Nanobody substitutions against UPF0250 protein SCD_n00105

The nanobody covers a patch of helix, loop and strand on the bacterial UPF0250 protein SCD_n00105. This surface mixes acidic side chains with nonpolar ones, including alanine, leucine and methionine.

Target sequence: MEERTTLLEFPCDFPIKIMGEAREGFADAMLELVLRHAPDFVAASTEMKASSSGKYVSLTCTITAVSQAQLDDLYREISSHPMVSMAL

Starting nanobody sequence: EVQLVESGGGLVQAGGSLRLSCAASGFTIKGLILYWYRQAPGKQRVVVASISSVGITIYSNSVKGRFTISRDNAKNTVYLQMNSLKPEDTAVYYCARWRLEGGSYVFHWGQGTQVTVSS

Folding the sequences together gives this model.
């Protein structure tokens, strides 16, 4: 594959995976950042999964994305955040 | 000790109003997202509303237009104003937030406050 397996047609449900060290404030900071770009995001629906050692956490935030520009701006801000190890 | 304590529940007639409070102690709510959930008899807990640190609110469809979540960071308290109450709003109401425990995030809830709406 390639990740143009589907052309995105907006609006669409888009899962964003954010990984970082499991530390106090990480989840709230990421959820706040997602809410600034997608104010209708239901933060309570976030899936959170710790690594087997407990050192890292993965958050999956599913938003209703309304444009490619929204997604690009959101990923840029997530990827530049000092607590984030990776965003997919 | 970190606690969330809900209050303000009670018995009210359909069409009436109640205001719930959730007082936090042992941590500040500033910077955090706070949630209200409810659990009706025989059902699972479900989210009712959330409020971000800057006031972005989300509501479940069943309460949208009738309930309002708000926060007062100076009092370290979150509120749920419930108007036009219906018998199906009868539930124990919990406030909650994500808390890091032992390397994992879990929801931390209060003990709940009962709301009973009579028809």
């Amino acid at each position: 594959m390639e990740e143009r397996t589907t052309l995105l047609e907006f609006p669409c449900d888009f899962p964003i995976k954010i990984m970082g060290e499991a530390r106090e404030g990480f989840a709230d900071a990421m959820l706040e950042l997602v809410l600034r770009h997608a104010p209708d995001f239901v933060a309570a629906s976030t899936e959170m999964k710790a690594s087997s050692s407990g050192k890292y956490v993965s958050l999956t935030c599913t938003i209703t994305a309304v444009s490619q520009a929204q997604l690009d701006d959101l990923y840029r801000e997530i990827s530049s955040h000092p607590m984030v190890s990776m965003a997919l | 000790e970190v606690q969330l304590v809900e209050s303000g529940g009670g018995l009210v007639q359909a069409g009436g109003s109640l205001r719930l409070s959730c007082a936090a102690s042992g941590f500040t709510i500033k910077g955090l997202i706070l949630y209200w959930y409810r659990q009706a008899p025989g059902k699972q807990r479900v989210v009712v509303a959330s409020i971000s640190s800057v006031g972005i609110t989300i509501y479940s469809n069943s309460v949208k237009g009738r309930f309002t979540i708000s926060r007062d960071n100076a009092k370290n308290t979150v509120y749920l104003q419930m108007n036009s109450l219906k018998p199906e709003d009868t539930a124990v109401y919990y406030c909650a937030r994500w808390r890091l425990e032992g390397g994992s995030y879990v929801f931390h809830w209060g003990q709940g406050t009962q709301v009973t709406v009579s028809s």

The structures and effects described here all come from computation, not experiment. Numbering runs sequentially along each chain and follows no antibody scheme. Every substitution is in the nanobody, whose binding loops are CDR1, CDR2 and CDR3. Each mutant is made from the running best and compared with it, beginning with the starting sequence.

Problem: Is L32I, in CDR1, predicted to confer improved recognition of the target?

Solution: No, predicted recognition worsens. Binder L32 rests against D28 in a target helix, whereas the mutant cannot be placed reliably on the target. Isoleucine is the same size but branches nearer the backbone, which may disturb that fit. The starting design remains the running best.

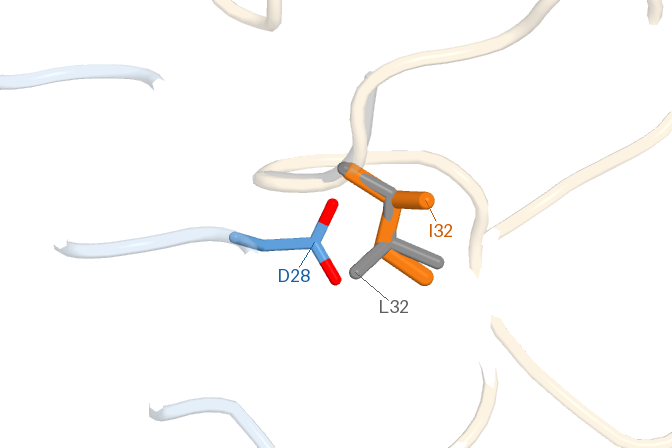
L32I is overlaid on the earlier pose beside target D28, with the old side chain gray, the new one orange and the target's residues blue. Each close-up shows one of several predicted models, with close polar atoms joined by dashes; only those that persist from model to model count as bonds in the text.

Problem: Would G31I, in CDR1, be expected to tighten or loosen the grip on the target?

Solution: Loosen it, by prediction. Binder G31 only grazes target D28, and no dependable binding arrangement emerges with isoleucine. A bulky, wholly nonpolar side chain may be a poor neighbour for this acidic spot. The substitution is dropped.

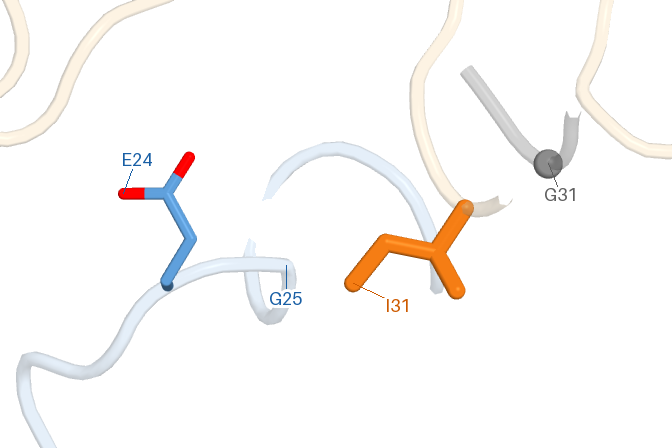
G31I is shown with target E24 and G25.

Problem: Categorise Y105V, in CDR3, by its predicted effect: affinity-enhancing, affinity-reducing, or affinity-neutral.

Solution: Affinity-reducing, as modelled. Binder Y105 hydrogen-bonds to the backbone of target R23, F26 and A27 and lies against target A27, M48 and V57. The mutant's placement is uncertain, but valine has neither the ring nor the hydroxyl and probably cannot fill both roles. Y105 stays.

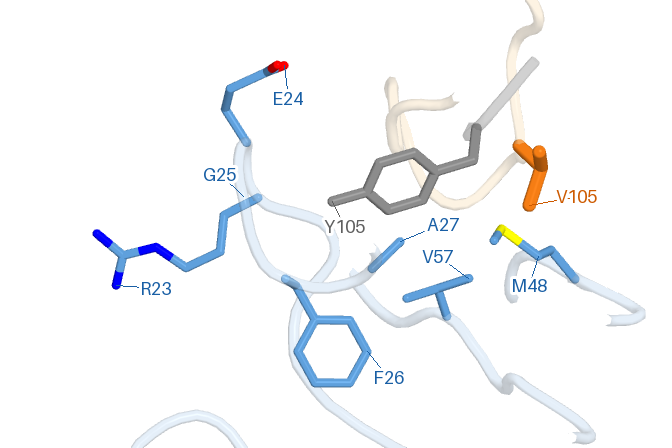
Y105V is overlaid on the earlier pose among target residues including R23, F26, A27, M48 and V57.

Problem: Does W98M, in CDR3, improve modelled recognition of the target?

Solution: No, modelled recognition worsens. Binder W98 presses against M48 on a target strand, and with methionine there is no trustworthy complex to inspect. A slim, flexible chain plausibly offers less packing surface than the broad indole ring, although both are hydrophobic. W98 is retained.

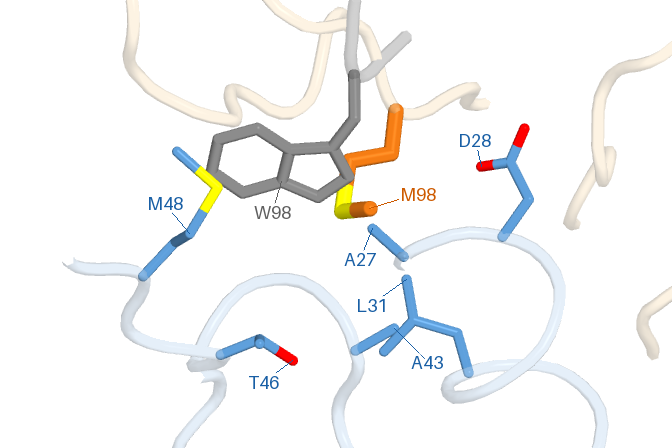
W98M is shown with target A27, D28, L31, A43, T46 and M48.

Problem: Would L100M, in CDR3, tighten or loosen the predicted grip?

Solution: It is predicted to loosen it. Binder L100 sits against the target loop residues A22 and R23, while the mutant's contacts cannot be assigned with confidence. Leucine's compact, branched shape may suit this loop better than the more mobile methionine. The running best is unchanged.

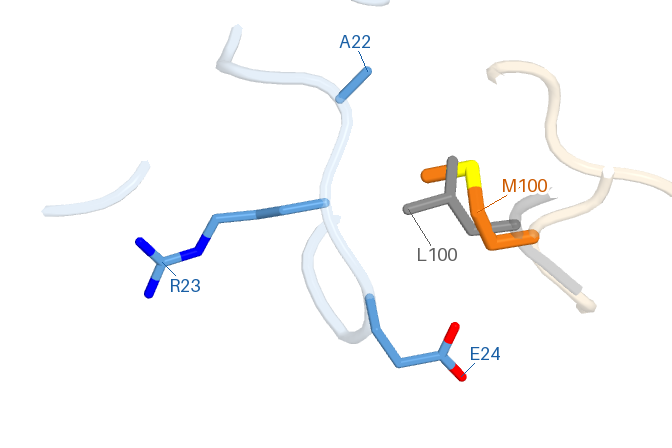
L100M is shown with target A22, R23 and E24.

Problem: Is L32V, in CDR1, computed to be affinity-enhancing, affinity-reducing, or affinity-neutral?

Solution: Affinity-reducing, by computation. Leucine's contact with target D28 gives way to an uncertain arrangement. Valine is shorter and, like isoleucine, branches at its first side-chain carbon, so the two results suggest that shape matters here as well as nonpolar character. Binder L32 stays.

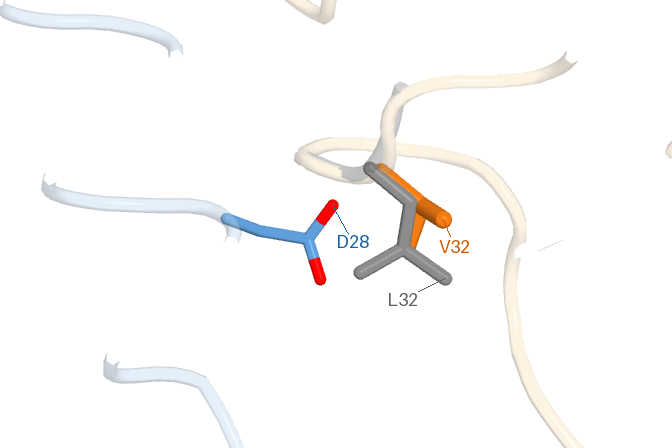
L32V is overlaid on the earlier pose next to target D28.

Problem: Is Y105W, in CDR3, expected to confer improved recognition?

Solution: No, recognition is expected to worsen. Tyrosine combines bonds to the target backbone with nonpolar packing, and the tryptophan mutant finds no convincing position. An aromatic ring alone seems insufficient, perhaps because this one is larger and lacks the hydroxyl. The mutant is set aside.

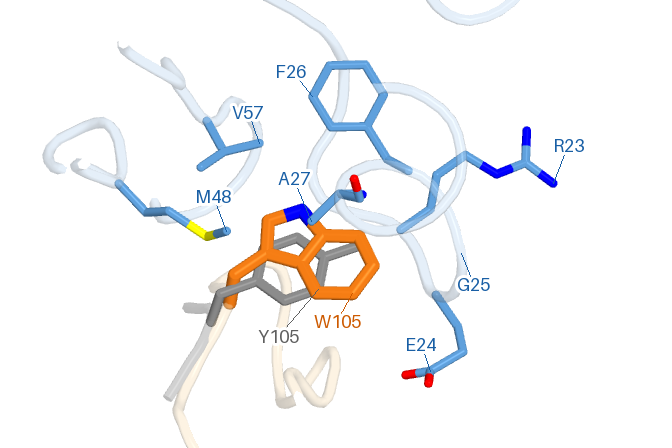
Y105W is overlaid on the earlier pose near target residues including R23, F26, A27, M48 and V57.

Problem: Would S53R, in CDR2, tighten or loosen the modelled grip?

Solution: Loosen it, in the model. Binder S53 hydrogen-bonds to E32 on a target helix through both backbone and side chain. Arginine could in principle pair with that glutamate, yet no reliable complex results. Its long chain may not fit where serine bonds at close range. S53 is kept.

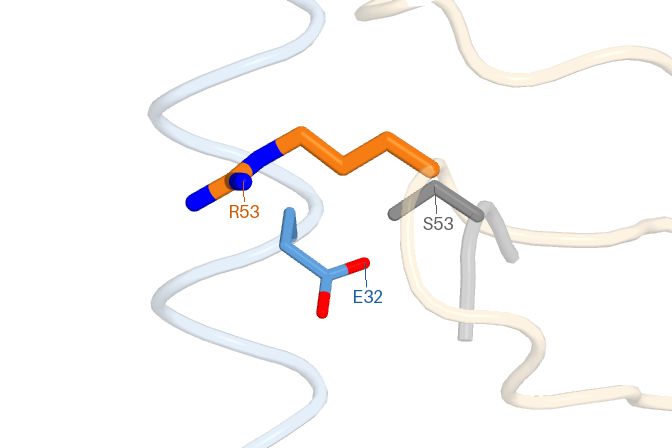
S53R is shown with target E32.

Problem: Categorise the predicted effect of Y105H, in CDR3: affinity-enhancing, affinity-reducing, or affinity-neutral.

Solution: The prediction is affinity-reducing. How the mutant meets the target is unresolved. Histidine offers a ring and can form hydrogen bonds, but it may be too short to reach the target backbone around F26 while also lying against target M48 and V57, as tyrosine does. Binder Y105 remains.

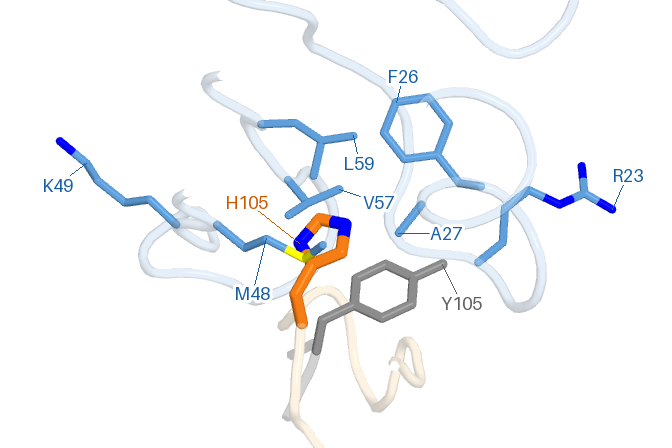
Y105H is overlaid on the earlier pose among target residues including R23, F26, M48 and V57.

Problem: Does S104A, in CDR3, confer better predicted recognition?

Solution: No, predicted recognition worsens. Binder S104 merely brushes target A50, and the alanine mutant has no well-defined placement. So marginal a contact does not explain the result, though the hydroxyl might help the loop hold its shape. The substitution is not carried forward.

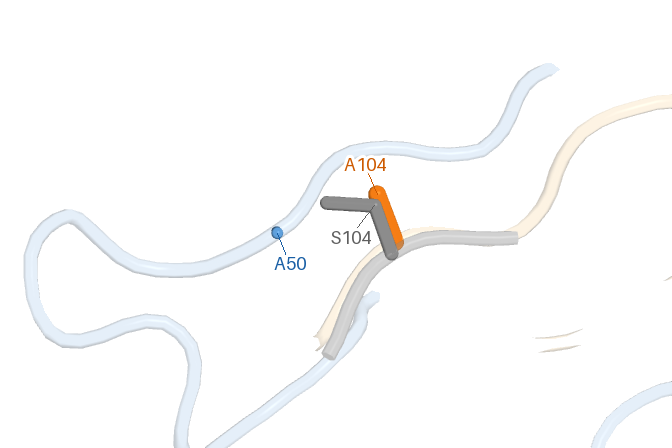
S104A is shown with target A50.

Problem: Would S53T, in CDR2, be expected to tighten or loosen the grip?

Solution: A looser grip is expected. Threonine keeps a hydroxyl, but the complex is too uncertain to show whether serine's bonds to target E32 survive. The added methyl group may crowd the site, a reading that also fits the arginine result. The starting design is still the running best.

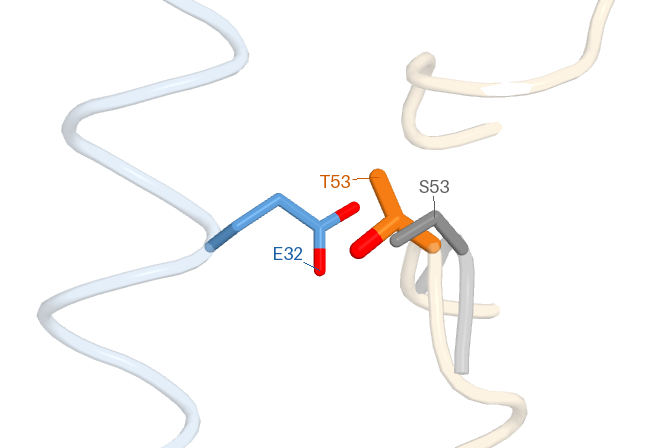
S53T is overlaid on the earlier pose beside target E32.

Problem: Categorise G31T, in CDR1, as modelled: affinity-enhancing, affinity-reducing, or affinity-neutral.

Solution: Affinity-enhancing, and the predicted gain is large. Glycine grazes target D28, and threonine lightly touches both D28 and E32 of the target, a difference too small to explain the gain. Threonine may steady the loop while presenting a hydroxyl to acidic surroundings. Since isoleucine fares worse than glycine, stiffening alone is an unlikely reason. The G31T mutant becomes the running best.

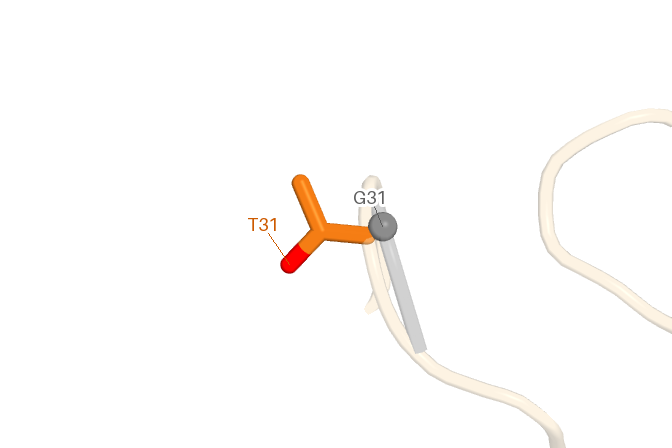
G31T is shown with no target residue near enough to be drawn.

Problem: Is W98T, in CDR3, predicted to improve recognition of the target?

Solution: No, predicted recognition becomes far worse. Tryptophan's contact with target M48 is replaced by an arrangement too doubtful to interpret. Threonine is small and polar, and together with the methionine result this suggests a need for a broad packing surface. The running best keeps W98.

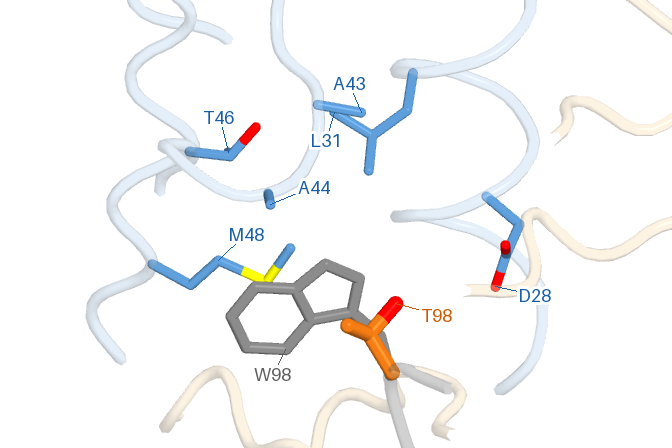
W98T is overlaid on the earlier pose near target D28, L31, A43, A44, T46 and M48.

Problem: Would V54S, in CDR2, tighten or loosen the computed grip?

Solution: Tighten it, by computation. Valine hardly reaches target E32, whereas serine hydrogen-bonds to it through both backbone and side chain. Binder S52 also gains a hydrogen bond to this glutamate, while binder I33 stops packing against it. A carboxylate accepts hydrogen bonds readily, so surrounding it with small donors probably outweighs the lost packing. The running best is now G31T+V54S.

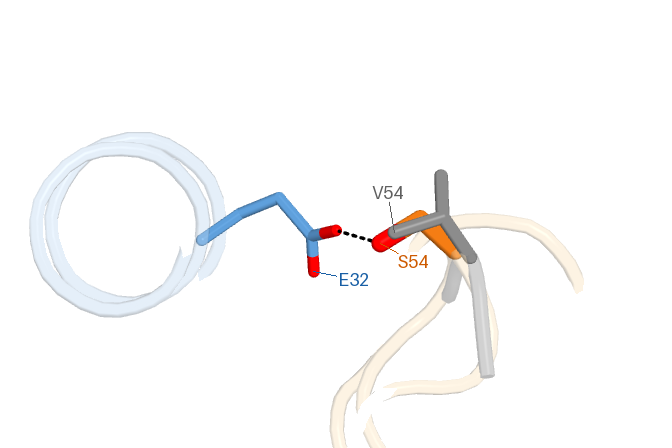
V54S is shown with target E32.

Problem: Is Y105E, in CDR3, predicted to be affinity-enhancing, affinity-reducing, or affinity-neutral?

Solution: Strongly affinity-reducing, by prediction. The mutant cannot be positioned with any certainty. Charged glutamate cannot donate a hydrogen bond as tyrosine's hydroxyl can, and it would probably be costly to bury beside target A27, M48 and V57. The running best is unchanged.

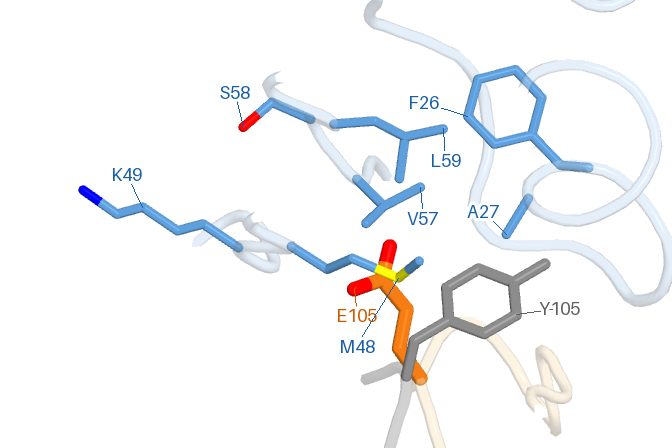
Y105E is overlaid on the earlier pose among target residues including F26, A27, M48 and V57.

Problem: Does I58N, in CDR2, confer improved recognition in the model?

Solution: Yes, modelled recognition improves. Isoleucine leans on D40 in a target loop, whereas asparagine hydrogen-bonds to the backbone of neighbouring target P39. An amide likely suits this polar stretch better than a hydrocarbon set against an acidic residue. The running best becomes G31T+V54S+I58N.

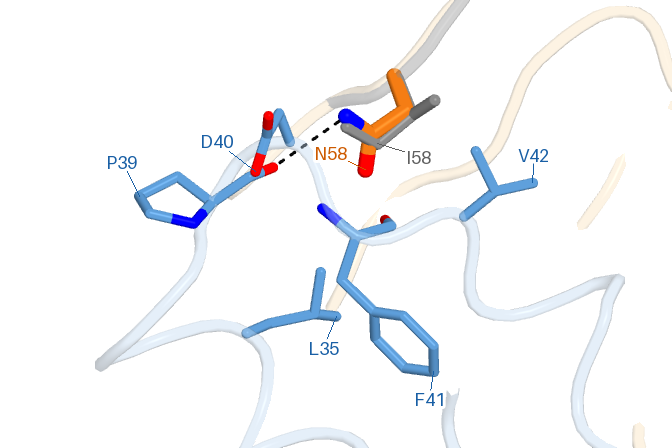
I58N is shown with target L35, P39, D40, F41 and V42.

Problem: Would I56W, in CDR2, tighten or loosen the predicted grip?

Solution: It is predicted to loosen it greatly. Isoleucine and tryptophan both lie against target L35 and P39, and binder L100 even gains a contact with target E24. The contacts therefore do not account for the loss, although the larger ring may fit the same space less comfortably. Binder I56 stays.

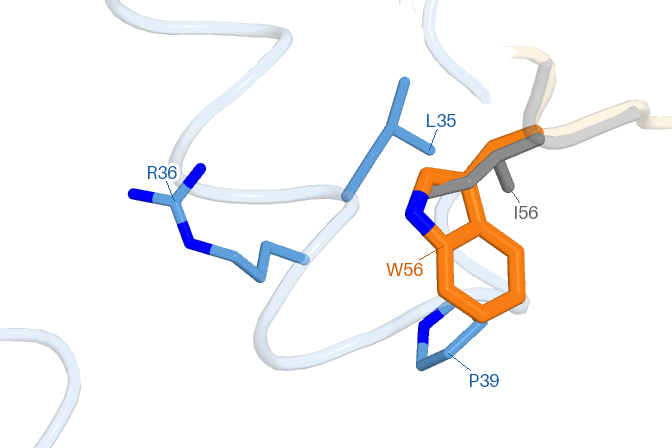
I56W is shown with target L35, R36 and P39.

The best design overall is G31T+V54S+I58N. It is predicted to bind far better than the starting nanobody, and its interface is modelled with confidence.

Final nanobody sequence: EVQLVESGGGLVQAGGSLRLSCAASGFTIKTLILYWYRQAPGKQRVVVASISSSGITNYSNSVKGRFTISRDNAKNTVYLQMNSLKPEDTAVYYCARWRLEGGSYVFHWGQGTQVTVSS

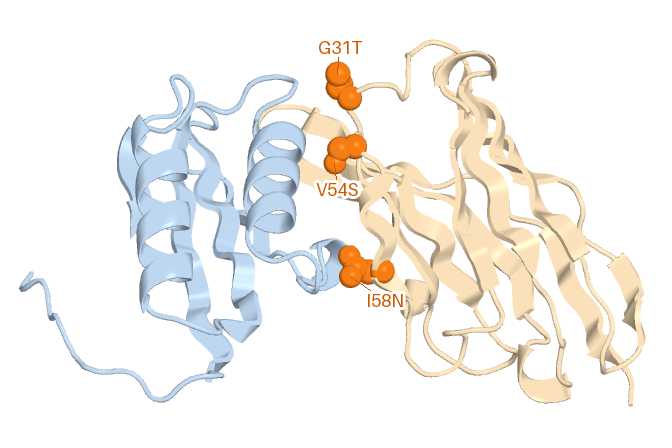
The whole final complex is shown with the target pale blue, the binder pale orange and the side chains that differ from the start as orange spheres.

Against this target, the predictions favor small polar side chains facing the acidic helix. Binder S52, S53 and S54 all hydrogen-bond to target E32, and nearby position 31 does best with threonine among the residues tried. At binder position 58, they favor an amide that can reach the backbone of target P39.

Elsewhere they favor packing residues of particular shapes. Binder Y105 joins backbone hydrogen bonding to nonpolar contact, W98 covers target M48, L100 meets target A22 and R23, L32 meets target D28, and I56 fits against target L35 and P39. Binder I33 also bonds through its backbone to target D28 and lies on target L31, while binder Y35 and V47 rest near target A44, but these three positions are untested.

The predictions argue against replacing binder Y105 or W98, enlarging S53 or I56, and placing branched hydrocarbons at positions 31, 54 and 58. Even the conservative substitutions tried at binder L32, L100 and S104 fare worse, though they are tested only on the starting design and their uncertain structures leave the reasons open.